Client: The target is ribosomal protein bL9 from Mycoplasma capricolum subsp. capricolum: MKVIFLKDVPGQGKKNEIKEVSDGYARNYLLPNQLVKIATNNSVKTLKEHLKADQEEKELAKAQTKQIKKTLEELTLHFKLQTNDDKVFGSISSQDIVNQLKDLHRIELDKKKFIRFKNINKIGINYIKVKLDFGIEAIIKVDVKEV

The starting design is a 69-residue minibinder: QEQQQEQQQARIIFIRFLQNLLKQYLKIAKRLRKRARKSGGDKYIRKQLKKVRRKMIKVLRQLKKQQQQ

Modelled complex:
Amino acid sequence: MKVIFLKDVPGQGKKNEIKEVSDGYARNYLLPNQLVKIATNNSVKTLKEHLKADQEEKELAKAQTKQIKKTLEELTLHFKLQTNDDKVFGSISSQDIVNQLKDLHRIELDKKKFIRFKNINKIGINYIKVKLDFGIEAIIKVDVKEV
Amino acid sequence: QEQQQEQQQARIIFIRFLQNLLKQYLKIAKRLRKRARKSGGDKYIRKQLKKVRRKMIKVLRQLKKQQQQ
């Protein structure tokens, strides 16, 4: 009996695998426990279209992540820190950056996604790195000026 | 003055982001309609198409909101 696995069954098959199994095993165990369904020309064709739709959704998510990268790399975040006699007072935290991205640019970013972030205490252009999905990284420009 | 320029630039960037997002949703919606036809109107694929259409409506509402401000 040819079946499509609906779930992983250790030693027998993986989810979405199409393979031959014994009729007794299918009728007495796999089918009653909803672990498989019968493989027909129509059910196999439908499975293939499901898998293609899932792959297209994954490609869309990756393309959207790449667009988020482009958007983040196009903007510049602006902050001010007070100075006195070449000393800089205060710093810019990851939460300050998340807040400005949300409030001004309408981008929601989890501060846990920053890579090796240290509070920014230097006047001028600073760069911070962000880990996005799919192994994609973005670099955000932060311009810090004196008050 | 400088805050107004930053807010206007951020708004322009956000509108462009939404427009590009809408283009991506339109592209996948076209592909999902084709797959639904190939599978005889399969419920799983039609469910995915409904999800994409809901996201498109949200993007259109956001674009309308930004254009009225």

Where does it sit?

Consultant: Its two helices lie along a mostly helical stretch of the target, from acidic E49, D54 and E56, past L60 and Q67, to a neighbouring patch around L104 and R106. The structures and effects on binding are a model's predictions, presumably reasonable but never measured.

Client: What does R16K+I28F do?

Consultant: In the binder's first helix, R16 forms a salt bridge with target E74, and I28 rests on target E56 and L60. The modelled interface improves, making this the best design so far. K16 has no steady partner here, while F28 keeps both contacts and adds target E57. The broader ring may cover the helix better, though neither substitution is tried alone.

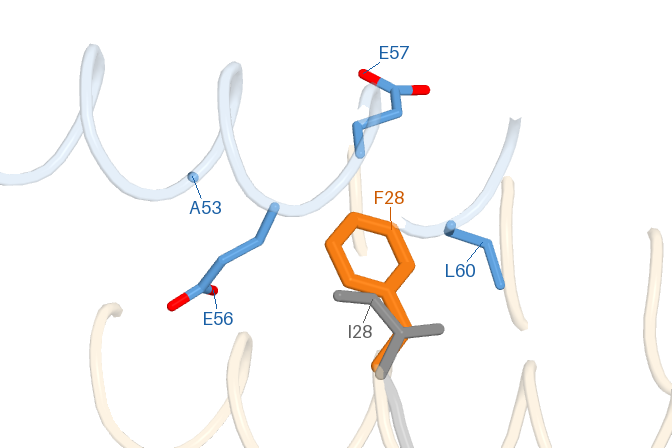
I28F beside target A53, E56, E57 and L60, with the old side chain gray, the new one orange and target residues blue. The close-ups each come from a single predicted structure, whose polar contacts are dashed; the description keeps to bonds found in a majority of the models.

Client: And I12K on top of that?

Consultant: Binder I12, also in the first helix, has no steady target contact. The substitution is expected to enhance affinity and is carried forward. K12 has no partner either, and binder R35 loses target A53, so contacts don't explain the gain. Lysine may simply suit an exposed position better.

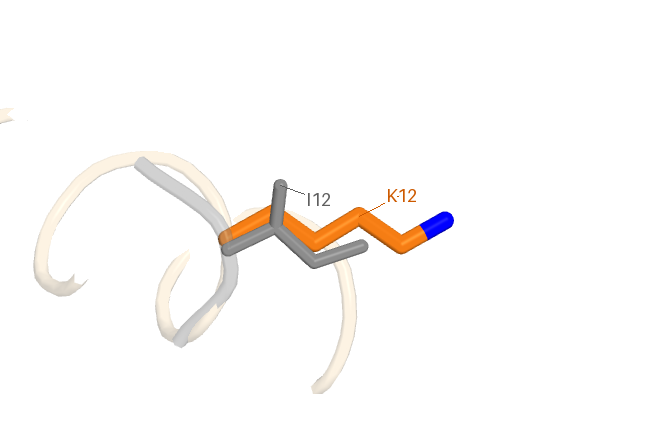
I12K, with no target residue close enough to draw.

Client: How about A10Y+K16T?

Consultant: Binder A10 sits against target L104. In the best design so far, K16 pairs with target E74 and lies near the like-charged K70. The modelled interface deteriorates sharply, and the pair is dropped. No reliable binding arrangement emerges. Tyrosine could crowd a tight spot, while threonine gives up the charge and favors helices less; either could be responsible.

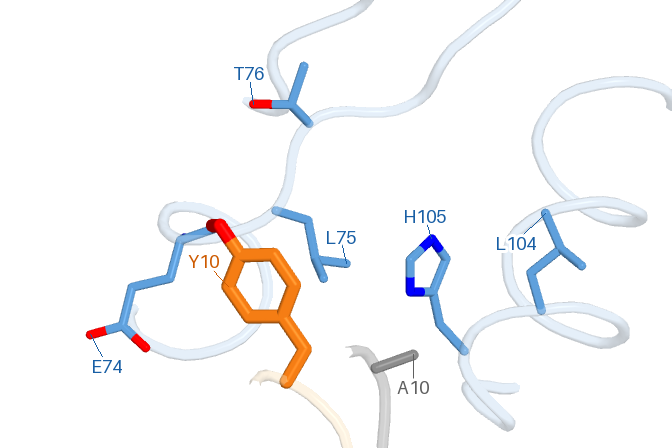
A10Y with target E74, L75, T76, L104 and H105.

Client: What happens with F14W?

Consultant: Binder F14 lies against R106, in a target loop. This candidate is expected to reduce affinity, so phenylalanine stays. W14 touches the same arginine, so the larger ring gains no partner, and the contacts leave the decline unexplained.

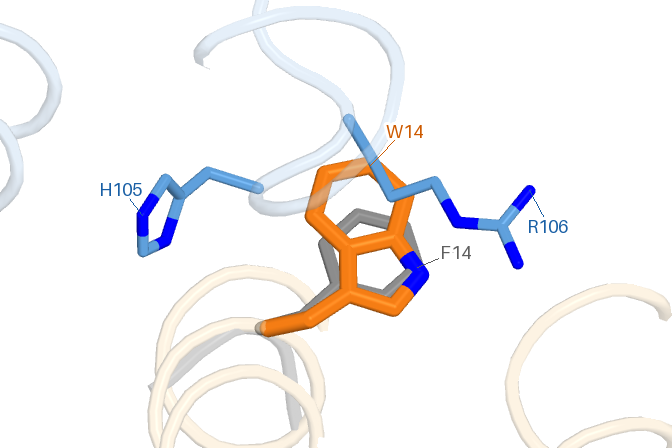
F14W next to target H105 and R106.

Client: What about Y44G?

Consultant: Y44, in the binder's second helix, leans on target H50 and D54 and hydrogen-bonds to D54. A large drop in affinity is predicted, and Y44 is retained. Glycine only grazes H50, and the distant bridge from binder K16 to target E74 disappears, although binder R31 gains one to target E56. Losing the ring and hydroxyl probably loosens this end, and glycine may also weaken the helix.

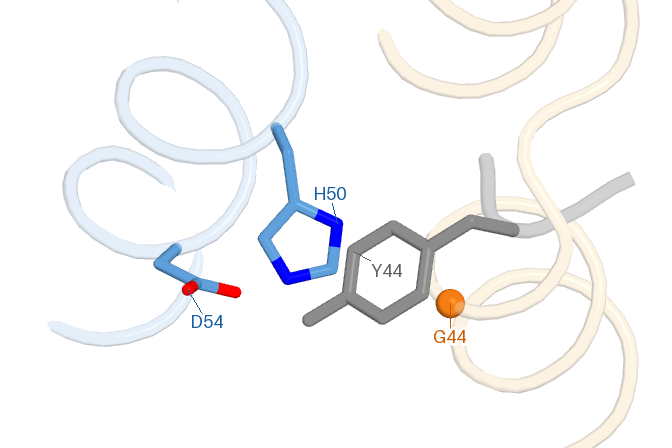
Y44G with target H50 and D54.

Client: And R35V?

Consultant: R35, late in the binder's first helix, forms salt bridges with target E49 and E56 while lying against the positive K52. The modelled interface deteriorates severely, so this is set aside. Valine touches only E49 and the binder shifts, with its Q7 and A10 leaving target L104 and its I13 leaving target L75. A long, positive side chain spanning both glutamates seems to hold the helices in register.

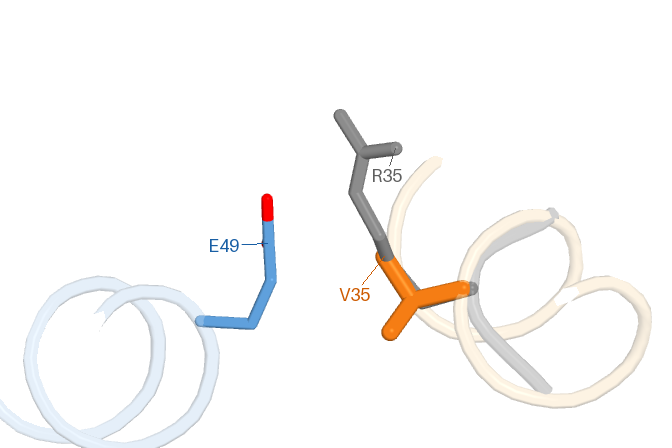
R35V near target E49, with the old binder laid onto the new pose.

Client: How does A10Q+D42H fare?

Consultant: Binder A10 contacts target L104, and D42, in the loop between the binder's helices, hydrogen-bonds to target H50. Together the substitutions are expected to reduce affinity greatly, and neither is kept. Q10 meets target H105 instead, H42 bonds to target T46, and binder Q7 slips off L104. Both ends are disturbed, so blame can't be assigned, although both candidates that enlarge A10 do badly.

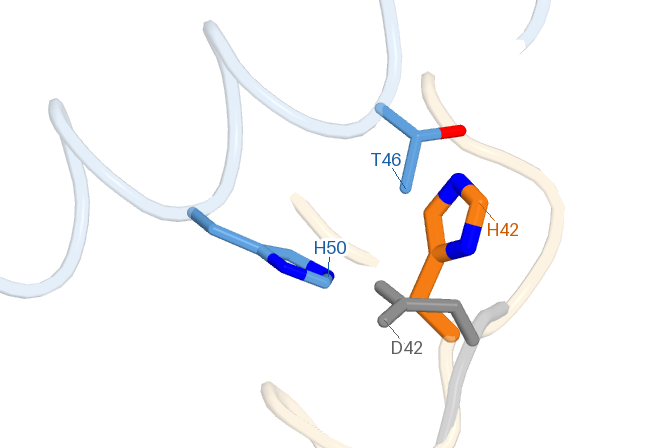
D42H with target T46 and H50.

Client: What does F14E do?

Consultant: It replaces the binder ring lying on target R106 with an acid. The modelled interface deteriorates, and F14 remains. E14 touches R106 without forming a salt bridge, while binder Q7 and A10 lose target L104 and binder N20 loses target Q67. Given the tryptophan result too, the fit of phenylalanine may matter more than charge or bulk.

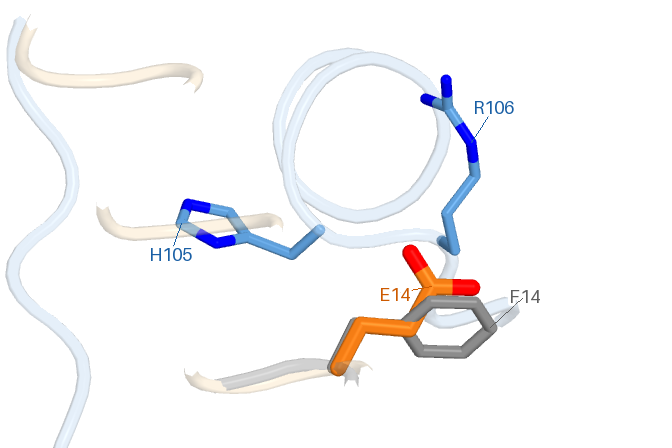
F14E beside target H105 and R106.

Client: What about E2Y+Q24L?

Consultant: E2, at the binder's tip, has no steady partner. Q24, midway along the first helix, touches target A63 and hydrogen-bonds to target Q67. The pair is expected to enhance affinity and becomes part of the best design so far. Y2 reaches target Q100, D103 and L104, and L24 nestles against target L60, A63 and Q64. Binder N20 takes over the bond to Q67, and binder R31 pairs with target E59. Added nonpolar contact probably helps, though the two substitutions aren't separated.

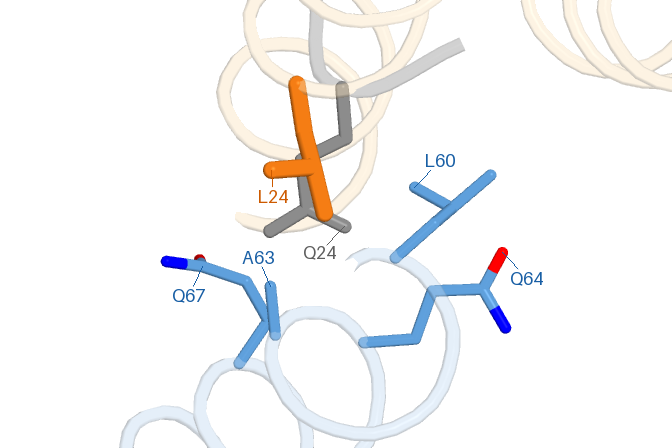
Q24L among target L60, A63, Q64 and Q67.

Client: And Q48K?

Consultant: Q48, in the binder's second helix, touches target A53 and hydrogen-bonds to target D54 and E57. Predicted affinity is about the same, so Q48 stays. Lysine forms salt bridges with both acids, but exposed charges compete with water and may offer little over the hydrogen bonds they replace.

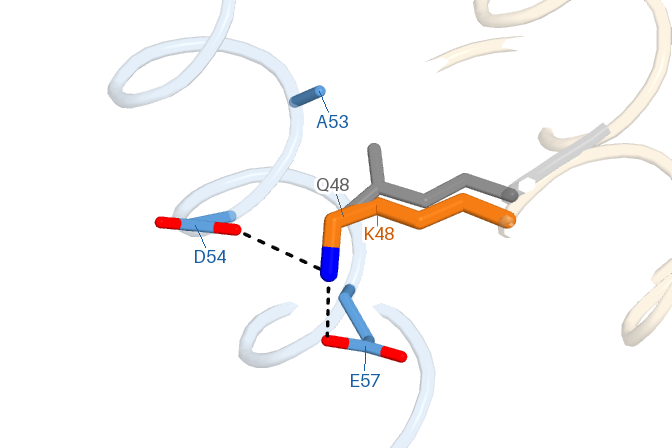
Q48K with target A53, D54 and E57.

Client: What does Q68A change?

Consultant: Q68, near the end of the binder's second helix, has no steady hold on the target. The modelled interface holds level, and the substitution isn't adopted. Alanine makes no contact either, as fits a position outside the site. A new salt bridge between binder K38 and target E49 brings no evident benefit.

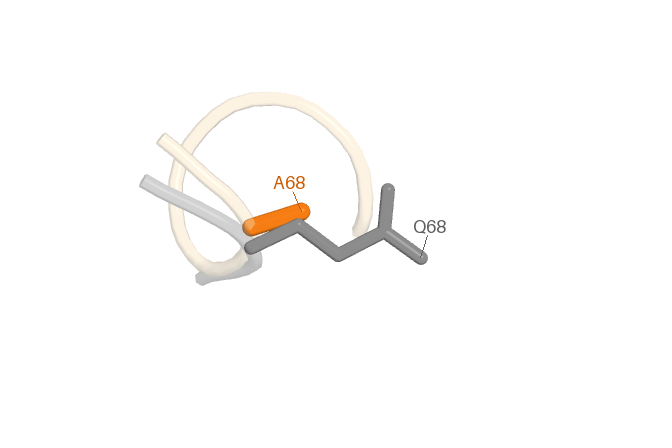
Q68A, with no target residue within drawing range.

Client: How about F17L?

Consultant: Binder F17 lies across target Q67, I68 and T71. Little change in affinity is expected, and F17 is kept. Leucine reaches the same residues, and binder L21 regains target Q64. This patch appears to accept a sizeable nonpolar side chain, aromatic or not.

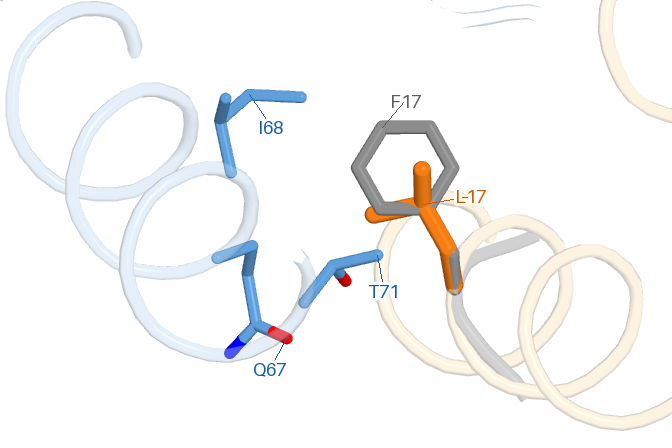
F17L against target Q67, I68 and T71.

Client: And Y2H+R11K?

Consultant: Binder Y2 rests on target Q100, D103 and L104, while R11 only brushes target R106. The modelled interface fares about as well as before, and the best design so far stands. Neither new residue has a steady contact. The tyrosine's contacts thus look dispensable, which hints, without proving it, that L24 supplies more of the earlier gain.

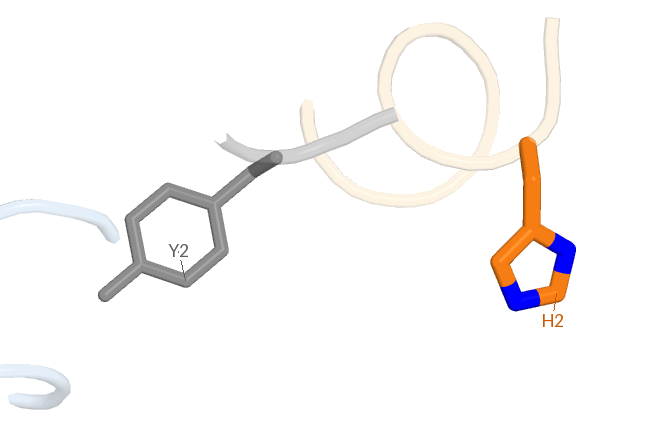
Y2H, with the old binder laid onto the new pose and no target residue near enough to draw.

Client: What about Q7R+Q8D?

Consultant: Early in the binder's first helix, Q7 touches target L104 and Q8 has no steady partner. Expected affinity hardly moves, and both glutamines stay. R7 only skims L104 and D8 remains free, suggesting that this edge tolerates different polar residues.

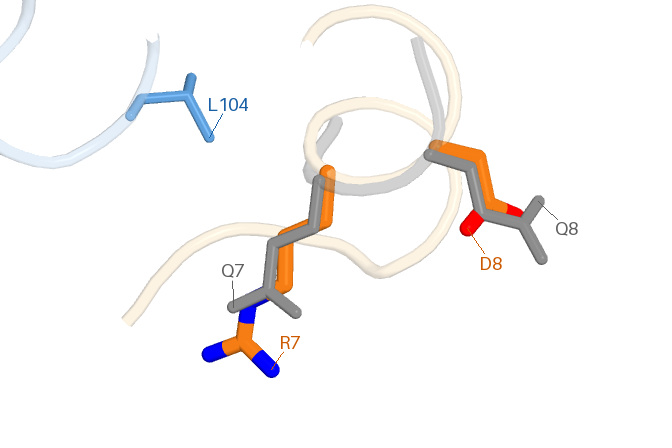
Q7R+Q8D near target L104.

Client: What happens with F14W+Q48K?

Consultant: Binder F14 lies on target R106, and binder Q48 contacts target A53, D54 and E57. The candidate is predicted to match the best design so far and doesn't replace it. W14 stays on R106 and K48 bridges both acids, while binder N20 loses its hydrogen bond to target Q67. Tryptophan's earlier penalty doesn't recur, but the binder now also carries Y2 and L24, so K48 can't be credited with a rescue.

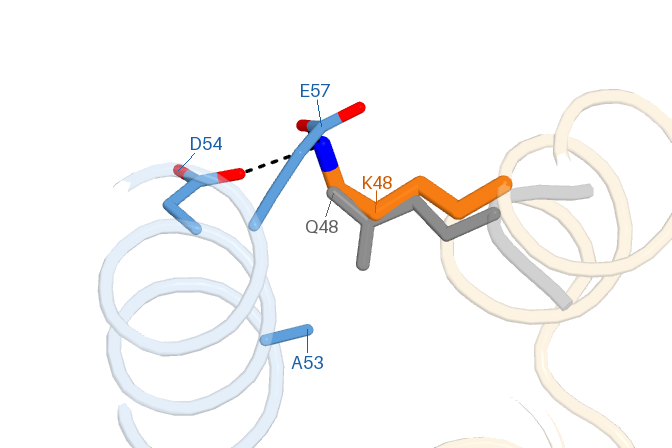
Q48K with target A53, D54 and E57 in the combined candidate.

Client: And S39Y+K55H?

Consultant: S39, at the end of the binder's first helix, is only just in reach of target E49. K55, in the second helix, hydrogen-bonds to target Q64. The modelled interface deteriorates, and the pair is left out. Y39 touches target K45 and bonds to E49, but H55 has no steady partner. Binder L32 and R35 also lose target A53, and binder I45 loses E49. The ring may wedge its neighbours away, or the missing lysine bond may be the cost.

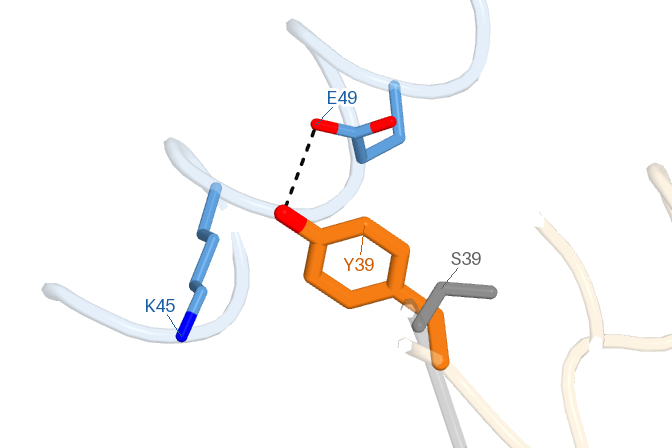
S39Y beside target K45 and E49.

Client: Which design comes out best overall?

Consultant: The one carrying E2Y+I12K+R16K+Q24L+I28F. Its modelled interface is much improved over the start and is predicted with confidence: QYQQQEQQQARKIFIKFLQNLLKLYLKFAKRLRKRARKSGGDKYIRKQLKKVRRKMIKVLRQLKKQQQQ

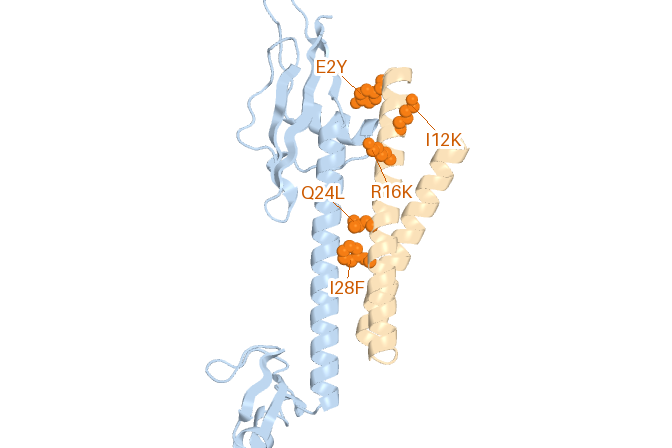
The final complex, with the target pale blue, the binder pale orange and side chains that differ from the start as orange spheres.

Client: So what does this target want from a binder?

Consultant: The predictions favor polar anchors at the acidic end: binder R35 spanning target E49 and E56, and binder Y44 on target H50 and D54. Single substitutions support these most clearly. Binder position 48 can meet the nearby acids with glutamine or lysine.

In the middle, they favor nonpolar cover, with binder L24 and F28 around target L60, though each arrives alongside another substitution. Either phenylalanine or leucine at binder position 17 suits target I68. Farther along, phenylalanine at binder position 14 is the safest partner for target R106, and lysine is preferred to isoleucine at binder position 12, outside the contact surface.

They argue against stripping back the anchors or putting an acid at position 14. More tentatively, since the evidence comes from paired substitutions, they favor keeping binder A10 and S39 small and preserving binder K16, D42 and K55. Extra contacts or salt bridges alone don't guarantee better predicted affinity.